# Reshaping a minibinder against S-methyl-5'-thioadenosine phosphorylase

The starting design is a 64-residue minibinder that lays two helices against its target, S-methyl-5'-thioadenosine phosphorylase. Every structure and binding outcome here is computed, and nothing has been measured.

Target sequence: MASLPDHFDRPVHIAVIGGTGLTKIDGYTPVAAINPETPWGFPSAPIQILEHNGVPIAFLARHGLHHQLTPHEVPARANIAALRHIGVRTVIAFSAVGSLQEHIRPMDFVIPDQVIDRTKGIRPFTFFEDGIVGHVGFADPFDAKIAAVVKKCATVMTGVGSTLHEGGTVIVMGKETLCLSEGPQFSTRAESNMYRTWGGSVINMSTLPEAKLAREAELAYQVICMATDYDCWHTTEDVDVAMVMKYMEANSVNAKRLVGAVLDELSKQDHSDVVLAKHWAGSVTMAAKYITKPEGRSPEAVKRIEYLFPGFFD

Starting binder: MSDDFDEAYEELMKIYKEALKELEKLDKYYKENKDNMSEEEKKQMRKILKERAKFVKYMEVYIF

Co-folded model of the target and the binder:
Amino acid sequence: MASLPDHFDRPVHIAVIGGTGLTKIDGYTPVAAINPETPWGFPSAPIQILEHNGVPIAFLARHGLHHQLTPHEVPARANIAALRHIGVRTVIAFSAVGSLQEHIRPMDFVIPDQVIDRTKGIRPFTFFEDGIVGHVGFADPFDAKIAAVVKKCATVMTGVGSTLHEGGTVIVMGKETLCLSEGPQFSTRAESNMYRTWGGSVINMSTLPEAKLAREAELAYQVICMATDYDCWHTTEDVDVAMVMKYMEANSVNAKRLVGAVLDELSKQDHSDVVLAKHWAGSVTMAAKYITKPEGRSPEAVKRIEYLFPGFFD
Amino acid sequence: MSDDFDEAYEELMKIYKEALKELEKLDKYYKENKDNMSEEEKKQMRKILKERAKFVKYMEVYIF
Repeated sequence: MASLPDHFDRPVHIAVIGGTGLTKIDGYTPVAAINPETPWGFPSAPIQILEHNGVPIAFLARHGLHHQLTPHEVPARANIAALRHIGVRTVIAFSAVGSLQEHIRPMDFVIPDQVIDRTKGIRPFTFFEDGIVGHVGFADPFDAKIAAVVKKCATVMTGVGSTLHEGGTVIVMGKETLCLSEGPQFSTRAESNMYRTWGGSVINMSTLPEAKLAREAELAYQVICMATDYDCWHTTEDVDVAMVMKYMEANSVNAKRLVGAVLDELSKQDHSDVVLAKHWAGSVTMAAKYITKPEGRSPEAVKRIEYLFPGFFD
Repeated sequence: MSDDFDEAYEELMKIYKEALKELEKLDKYYKENKDNMSEEEKKQMRKILKERAKFVKYMEVYIF
């Protein structure tokens, strides 16, 4: 059996990281699959190249094609490195989340601007190792320019055919904080309430270290969160089983509509600087290139960094 | 190049729908029998329904 190629014949500047159902976006058709080996191993799955109106998009199934990767097993360093290596500069991440707030209802979408890291230190979270010392800013962990595009596109999300909850689907933006738990267990009730007292808006297990690594790779990164439940703090909520399927069906349609609209908008010429992440370009140079003297850098670590940034140490 | 991506999605959706059917079956049983349950039994059934529903909803992490 022939192995997949390790590259595509054109640069691909936009990637989506999410679940396998996000490849079913109207107008986007598969044109290739690639499986680059990075210094950190292979990505979670072969990267699928989709195309619409001549614009290629990379898609990566975060949890693998067989859904075999629990959140802490996701090879986030390989994922981000592979995407940057093929030319990606903008990443649209997608994740189902639990709501930590009453006003963020199941079917609501959330564009967080902050994240609180509650992972337990078992996920490799940096490219800087073995004599490569770097420090990057992370006060604002997501990309406000990408968030603005998502906001512009949010009108495509409506009650799809049959409204599944009152008032339709709402995208929640502004000062919204994502709490990142380690998993694989769900939060204890005490933990869920603690996150609420911290001002947490939503919770998932997937966005870190992915967003941290995207920052180190000079990528524009924004996660789109889709609320599916109220985590475990909402003690008066009984499950409405009839609504579970309706919420999932509406979420599926809205996720595809929103991602499709965001991709179409980002593909326009007037977003070229945003898509190429020009506002992040060069941000790692001062963070990593100069701190450790050449004699203190391991040759293997230099080679790994040069995979991300060809000629970085020239 | 194969339809491996389509197959992966369709197999996951099959598993999701099977899990949802089991949840719906449990919910129907509870709703049809709750008037004959003790308060302790109702409390346990609601807890099981919430836990099973959380799992079904969490599969959306792999779908989307």

The binder's first helix runs from target P46 and L65 toward M248 and V241. Its second helix pairs with target aspartates, then brings the binder's end against the backbone of target G19, T20 and G21. Each variant is compared with the baseline, the best design so far, and all substitutions are in the binder.

## 1. K50->L

What happens when K50->L removes a charge from the second helix? The variant comes out behind in the prediction and is dropped. Leucine rests against target V239 but cannot make lysine's hydrogen bond to the target E237 backbone, which probably matters more.

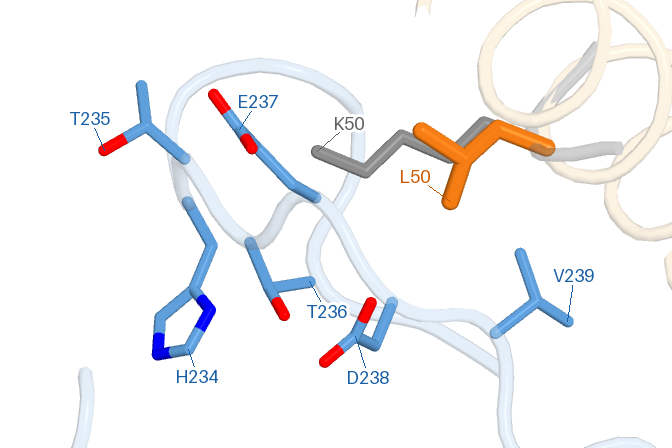
K50->L beside target residues H234 to V239, with the old side chain gray, the new one orange and the target blue. Dashes in these pictures mark polar contacts in a single prediction; the discussion ignores those that don't recur across predictions.

## 2. L12->I

Does moving a side-chain branch matter, as in L12->I? The substitution is predicted to boost binding and joins the baseline. Both residues lean from the first helix onto target H67, so the contacts alone do not explain the gain.

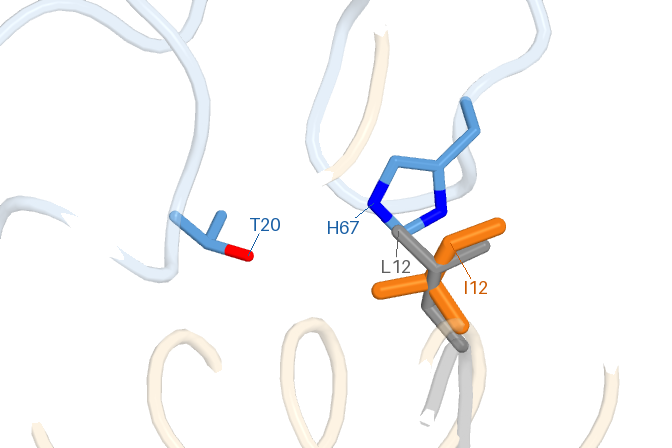
L12->I with target T20 and H67.

## 3. E11->L/E24->I

How does E11->L/E24->I, which replaces two first-helix acids, fare? The prediction hardly moves, and the baseline stays. Position 11 loses a faint contact with target H66, while position 24 still only grazes target V241. Both seem peripheral.

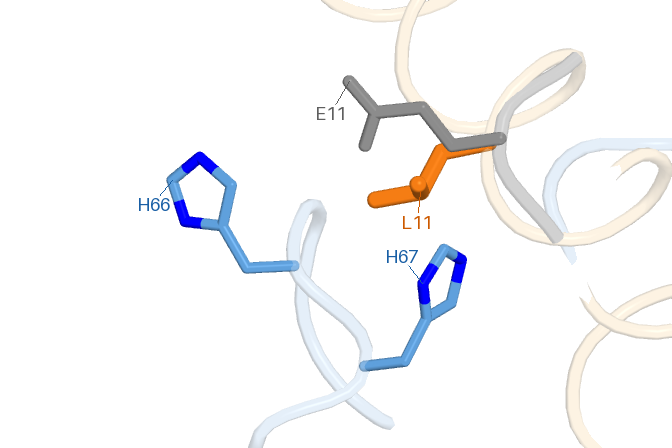
E11->L with target H66 and H67.

## 4. F5->Y/I12->N

What if F5->Y/I12->N adds polar groups to the first helix? This pair is predicted to diminish binding and is set aside. Y5 hydrogen-bonds to the target backbone at P46, F59 and A61, and N12 to target L65 and H67. However, binder M13 and L20 lose their hold on target M248, V244 and M245. The new bonds may not repay the lost packing, though neither substitution is tested alone.

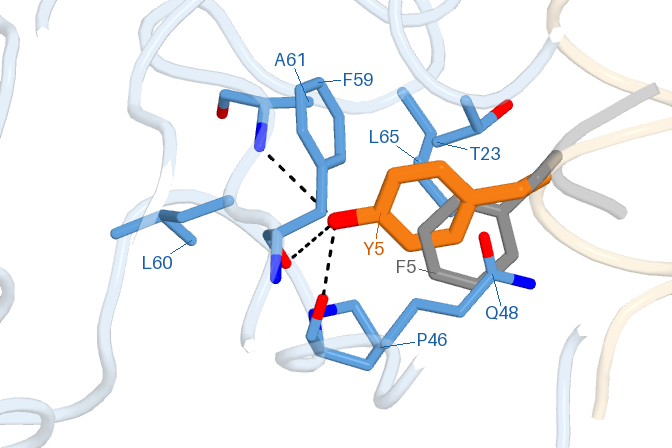
F5->Y among target P46, Q48, F59 and A61.

## 5. I63->Q

How does a polar residue near the binder's end, I63->Q, perform? It falls behind in the prediction, so I63 stays. The backbone hydrogen bond to target G21 survives, but the contact with target M248 disappears, as does that of binder M13. A nonpolar side chain probably suits this methionine better.

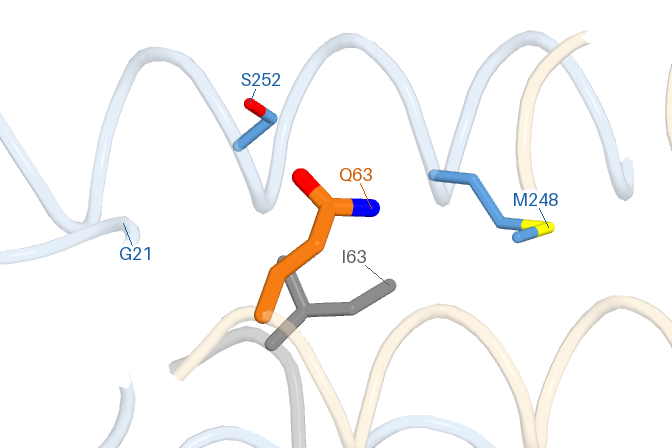
I63->Q with target G21, M248 and S252.

## 6. Y16->I/K57->L

What does Y16->I/K57->L do, with one substitution in each helix? Predicted binding diminishes, and neither is kept. L57 adds contacts with target Y247 and M248, but the smaller I16 no longer reaches target M245, and binder Y58 and E60 lose some packing too. The cost cannot be assigned to either substitution alone.

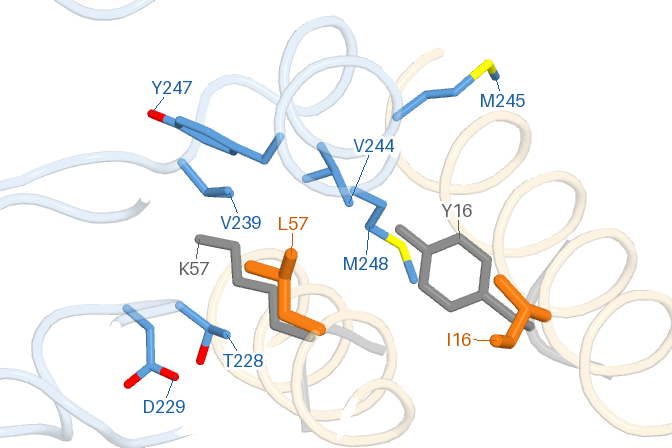
K57->L and Y16->I near target T228, V244, M245, Y247 and M248.

## 7. E60->Q

Does neutralizing an interface acid with E60->Q make a difference? The variant is level in the prediction, and E60 remains. Glutamine keeps the hydrogen bond to target N251 and the fit against target M226, T228 and M248, suggesting that the charge is dispensable.

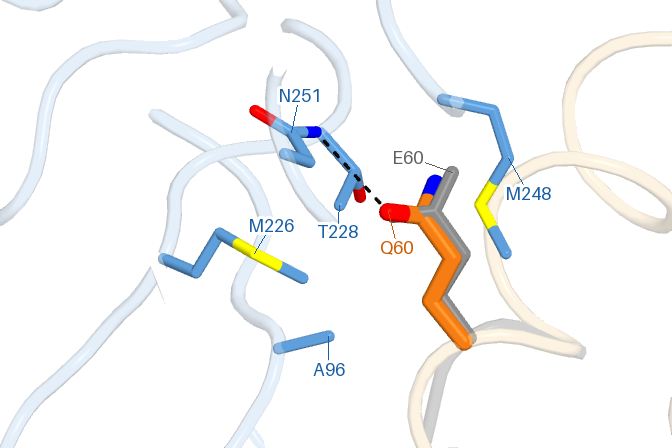
E60->Q with target M226, T228, M248 and N251.

## 8. M1->R/D4->P/F5->L/F64->I

What follows when M1->R/D4->P/F5->L/F64->I alters both ends? Predicted binding is about the same, and the baseline holds. R1 lets go of target L4 and A33, while P4 only brushes target L65. L5 trades target P46 for T20 and F59, and I64 trades target F94 and M248 for N251. Gains and losses may cancel.

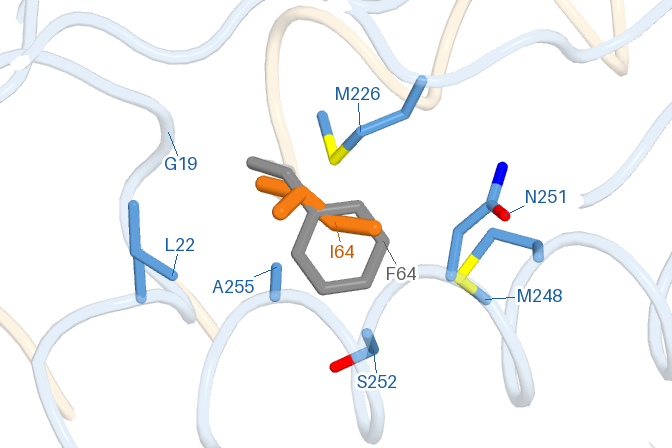
F64->I with target G19, M226, M248 and N251.

## 9. F64->I

And F64->I on its own? It ties in the prediction and is not adopted here. Isoleucine preserves the backbone hydrogen bond to target G19 and still touches target M226 and S252, so this pocket appears not to require an aromatic ring.

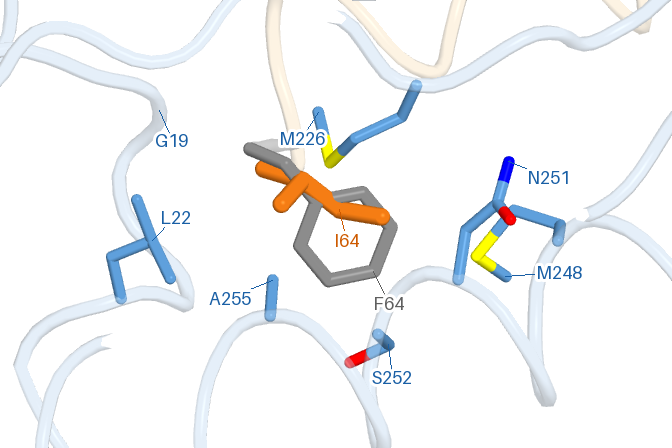
F64->I beside target G19, L22, M226 and S252.

## 10. F5->Y/Y16->I/Y58->W/E60->Q

How does F5->Y/Y16->I/Y58->W/E60->Q compare? The prediction is essentially unchanged, so the baseline stands. Y5 again bonds to the target backbone, and the larger W58 reaches target V97. Against that, Q60 lacks the bond to target N251, and target M248 loses much of its cover from binder positions 13, 16, 63 and 64, perhaps offsetting the gains.

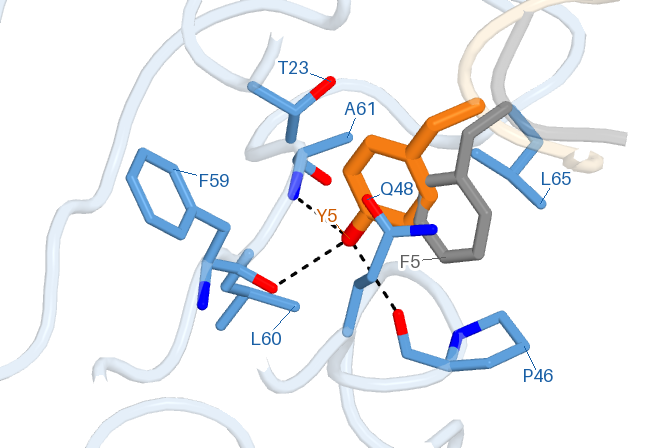
F5->Y with target T23, P46, F59 and A61.

## 11. V61->Q

What comes of V61->Q, a longer, polar side chain late in the second helix? Predicted binding holds steady, and valine stays. Packing against target H63 and A96 gives way to hydrogen bonds with target S95, S206 and the A96 backbone. These may just repay the cost of taking an amide out of water.

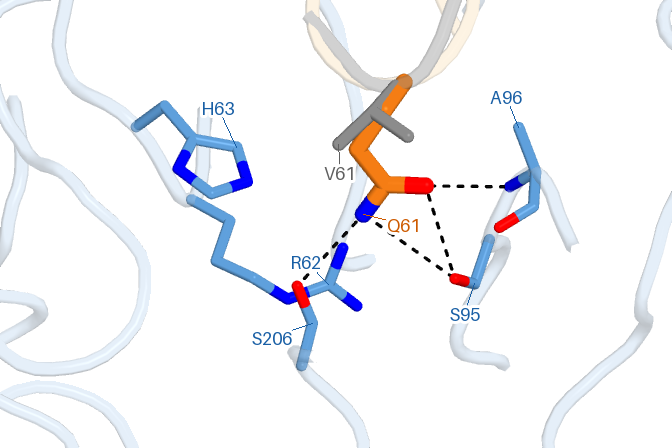
V61->Q with target H63, S95, A96 and S206.

## 12. D4->L/F5->Y

What about D4->L/F5->Y, where the first helix begins? The pair comes out ahead in the prediction and becomes the baseline. Whereas D4 only skimmed target L65, L4 lies against target P46, and its backbone hydrogen-bonds to target Q48. Y5 nestles among target T20, T23, F59 and L60, its hydroxyl allowing bonds to the target backbone at P46, F59 and A61. Earlier variants made those tyrosine bonds without a net gain, so the credit belongs to the pair.

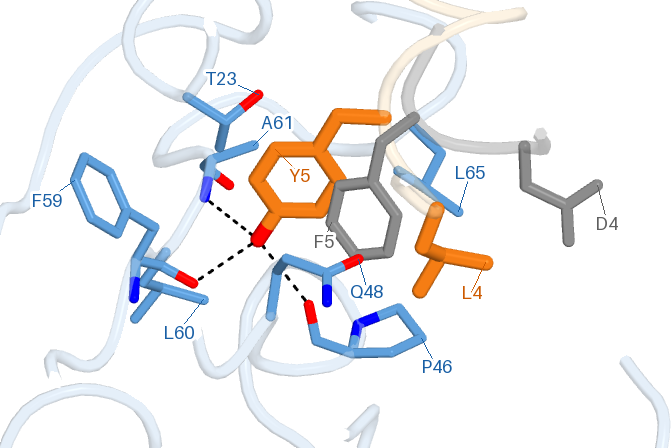
F5->Y and D4->L with target P46, Q48, F59 and A61.

## 13. F55->Y/F64->I

Does replacing two phenylalanines through F55->Y/F64->I shift the result? The prediction is a draw, and the baseline is retained. Position 55, previously without a stable partner, now touches target F186, while I64 exchanges target M248 for N251. The added aromatic contact brings no evident net benefit.

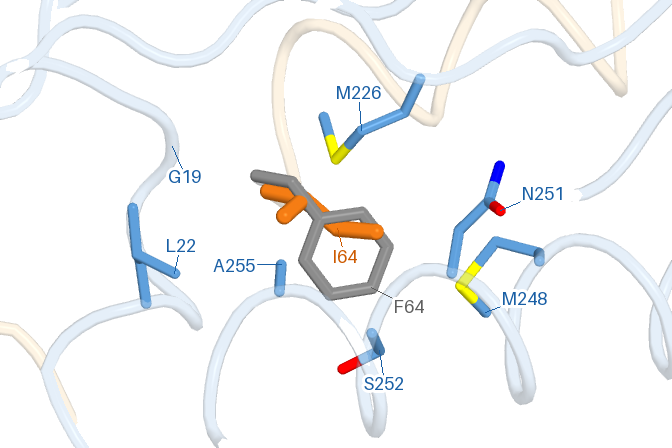
F64->I among target M226, M248, N251 and S252.

## 14. Y9->H/I12->V

What is the effect of shrinking two first-helix residues with Y9->H/I12->V? Predicted binding stays comparable, and neither is carried forward. H9 keeps target T20 and G21 but loses K24, and V12 still meets target H67. Valine branches close to the backbone as isoleucine does, which may be the shape that suits this site.

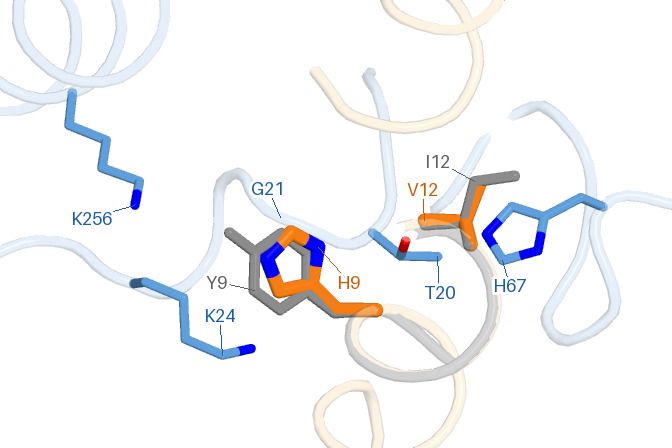
Y9->H and I12->V with target T20, G21, K24 and H67.

## 15. D3->N/K57->H/V61->N/F64->I

Where does D3->N/K57->H/V61->N/F64->I land? Together these substitutions are predicted to boost binding, and all enter the baseline. N3 gives up a salt bridge to target K24 but keeps its bond to target T23 and touches Q48. H57 and N61 add hydrogen bonds to the target backbone at T228 and A96, respectively, while I64 reaches target L22 and N251. Adding bonds while retaining packing may explain the gain. F64->I alone was neutral earlier, and the others are not isolated.

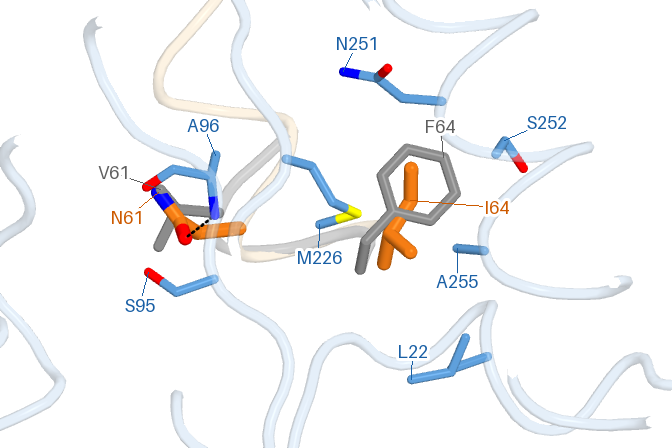
F64->I and V61->N with target L22, A96, M226 and N251.

## 16. L4->N/L20->V

How does replacing two leucines, L4->N/L20->V, turn out? The variant runs even in the prediction and is not taken up. N4 loses its contacts with target A33, P46 and Q48, and V20 keeps target M245 but not V244. The contacts do not explain this tolerance, which suggests that binder L4 is not essential.

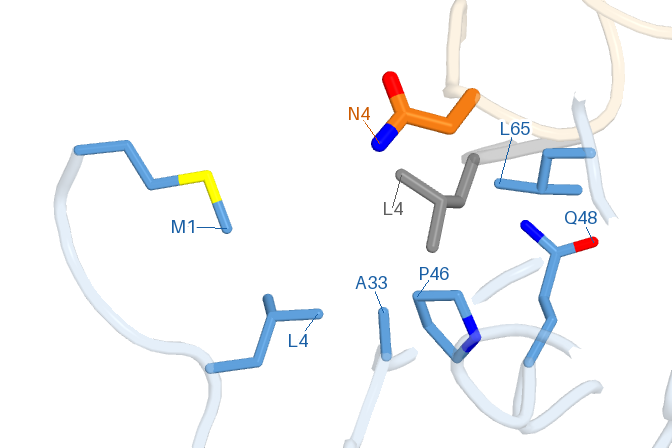
L4->N with target A33, P46, Q48 and L65.

## What the target wants

The best design is variant 15, which comes out far ahead of the start in the prediction and has a confidently modelled interface. It carries D3->N/D4->L/F5->Y/L12->I/K57->H/V61->N/F64->I.

Final binder: MSNLYDEAYEEIMKIYKEALKELEKLDKYYKENKDNMSEEEKKQMRKILKERAKFVHYMENYII

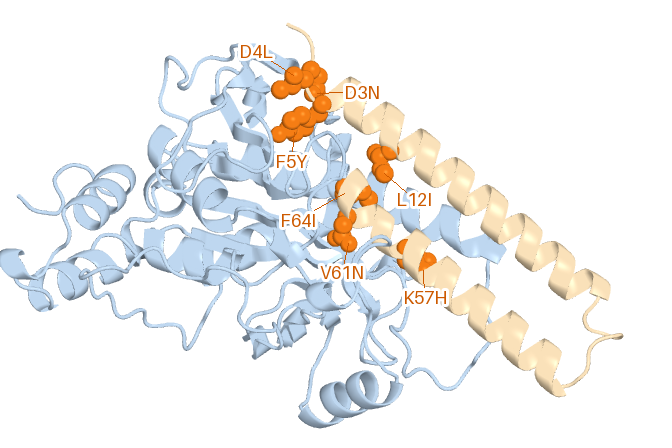
The final complex, with the target pale blue, the binder pale orange and the side chains that differ from the start as orange spheres.

Along the binder's first helix, the predictions favor tyrosine at position 5, bonding to the target backbone around F59 and A61, though its gain appears only when introduced with L4. At position 12 they favor a compact, branched, nonpolar residue, such as isoleucine, against target H67.

Along the second helix, they favor side chains that hydrogen-bond to the target backbone: K50 to target E237 and, as part of a combination, H57 to target T228 and N61 to target A96. Position 60 accepts glutamate or glutamine. At the binder's end, which pairs with the backbone of target G19 to G21, position 63 prefers isoleucine to glutamine, and 64 accepts phenylalanine or isoleucine.

The predictions argue against leucine at binder position 50 and against the pairs F5->Y/I12->N and Y16->I/K57->L. More broadly, they suggest preserving packing on the nonpolar target patch of V244, M245 and M248, since new hydrogen bonds elsewhere do not reliably make up for its loss.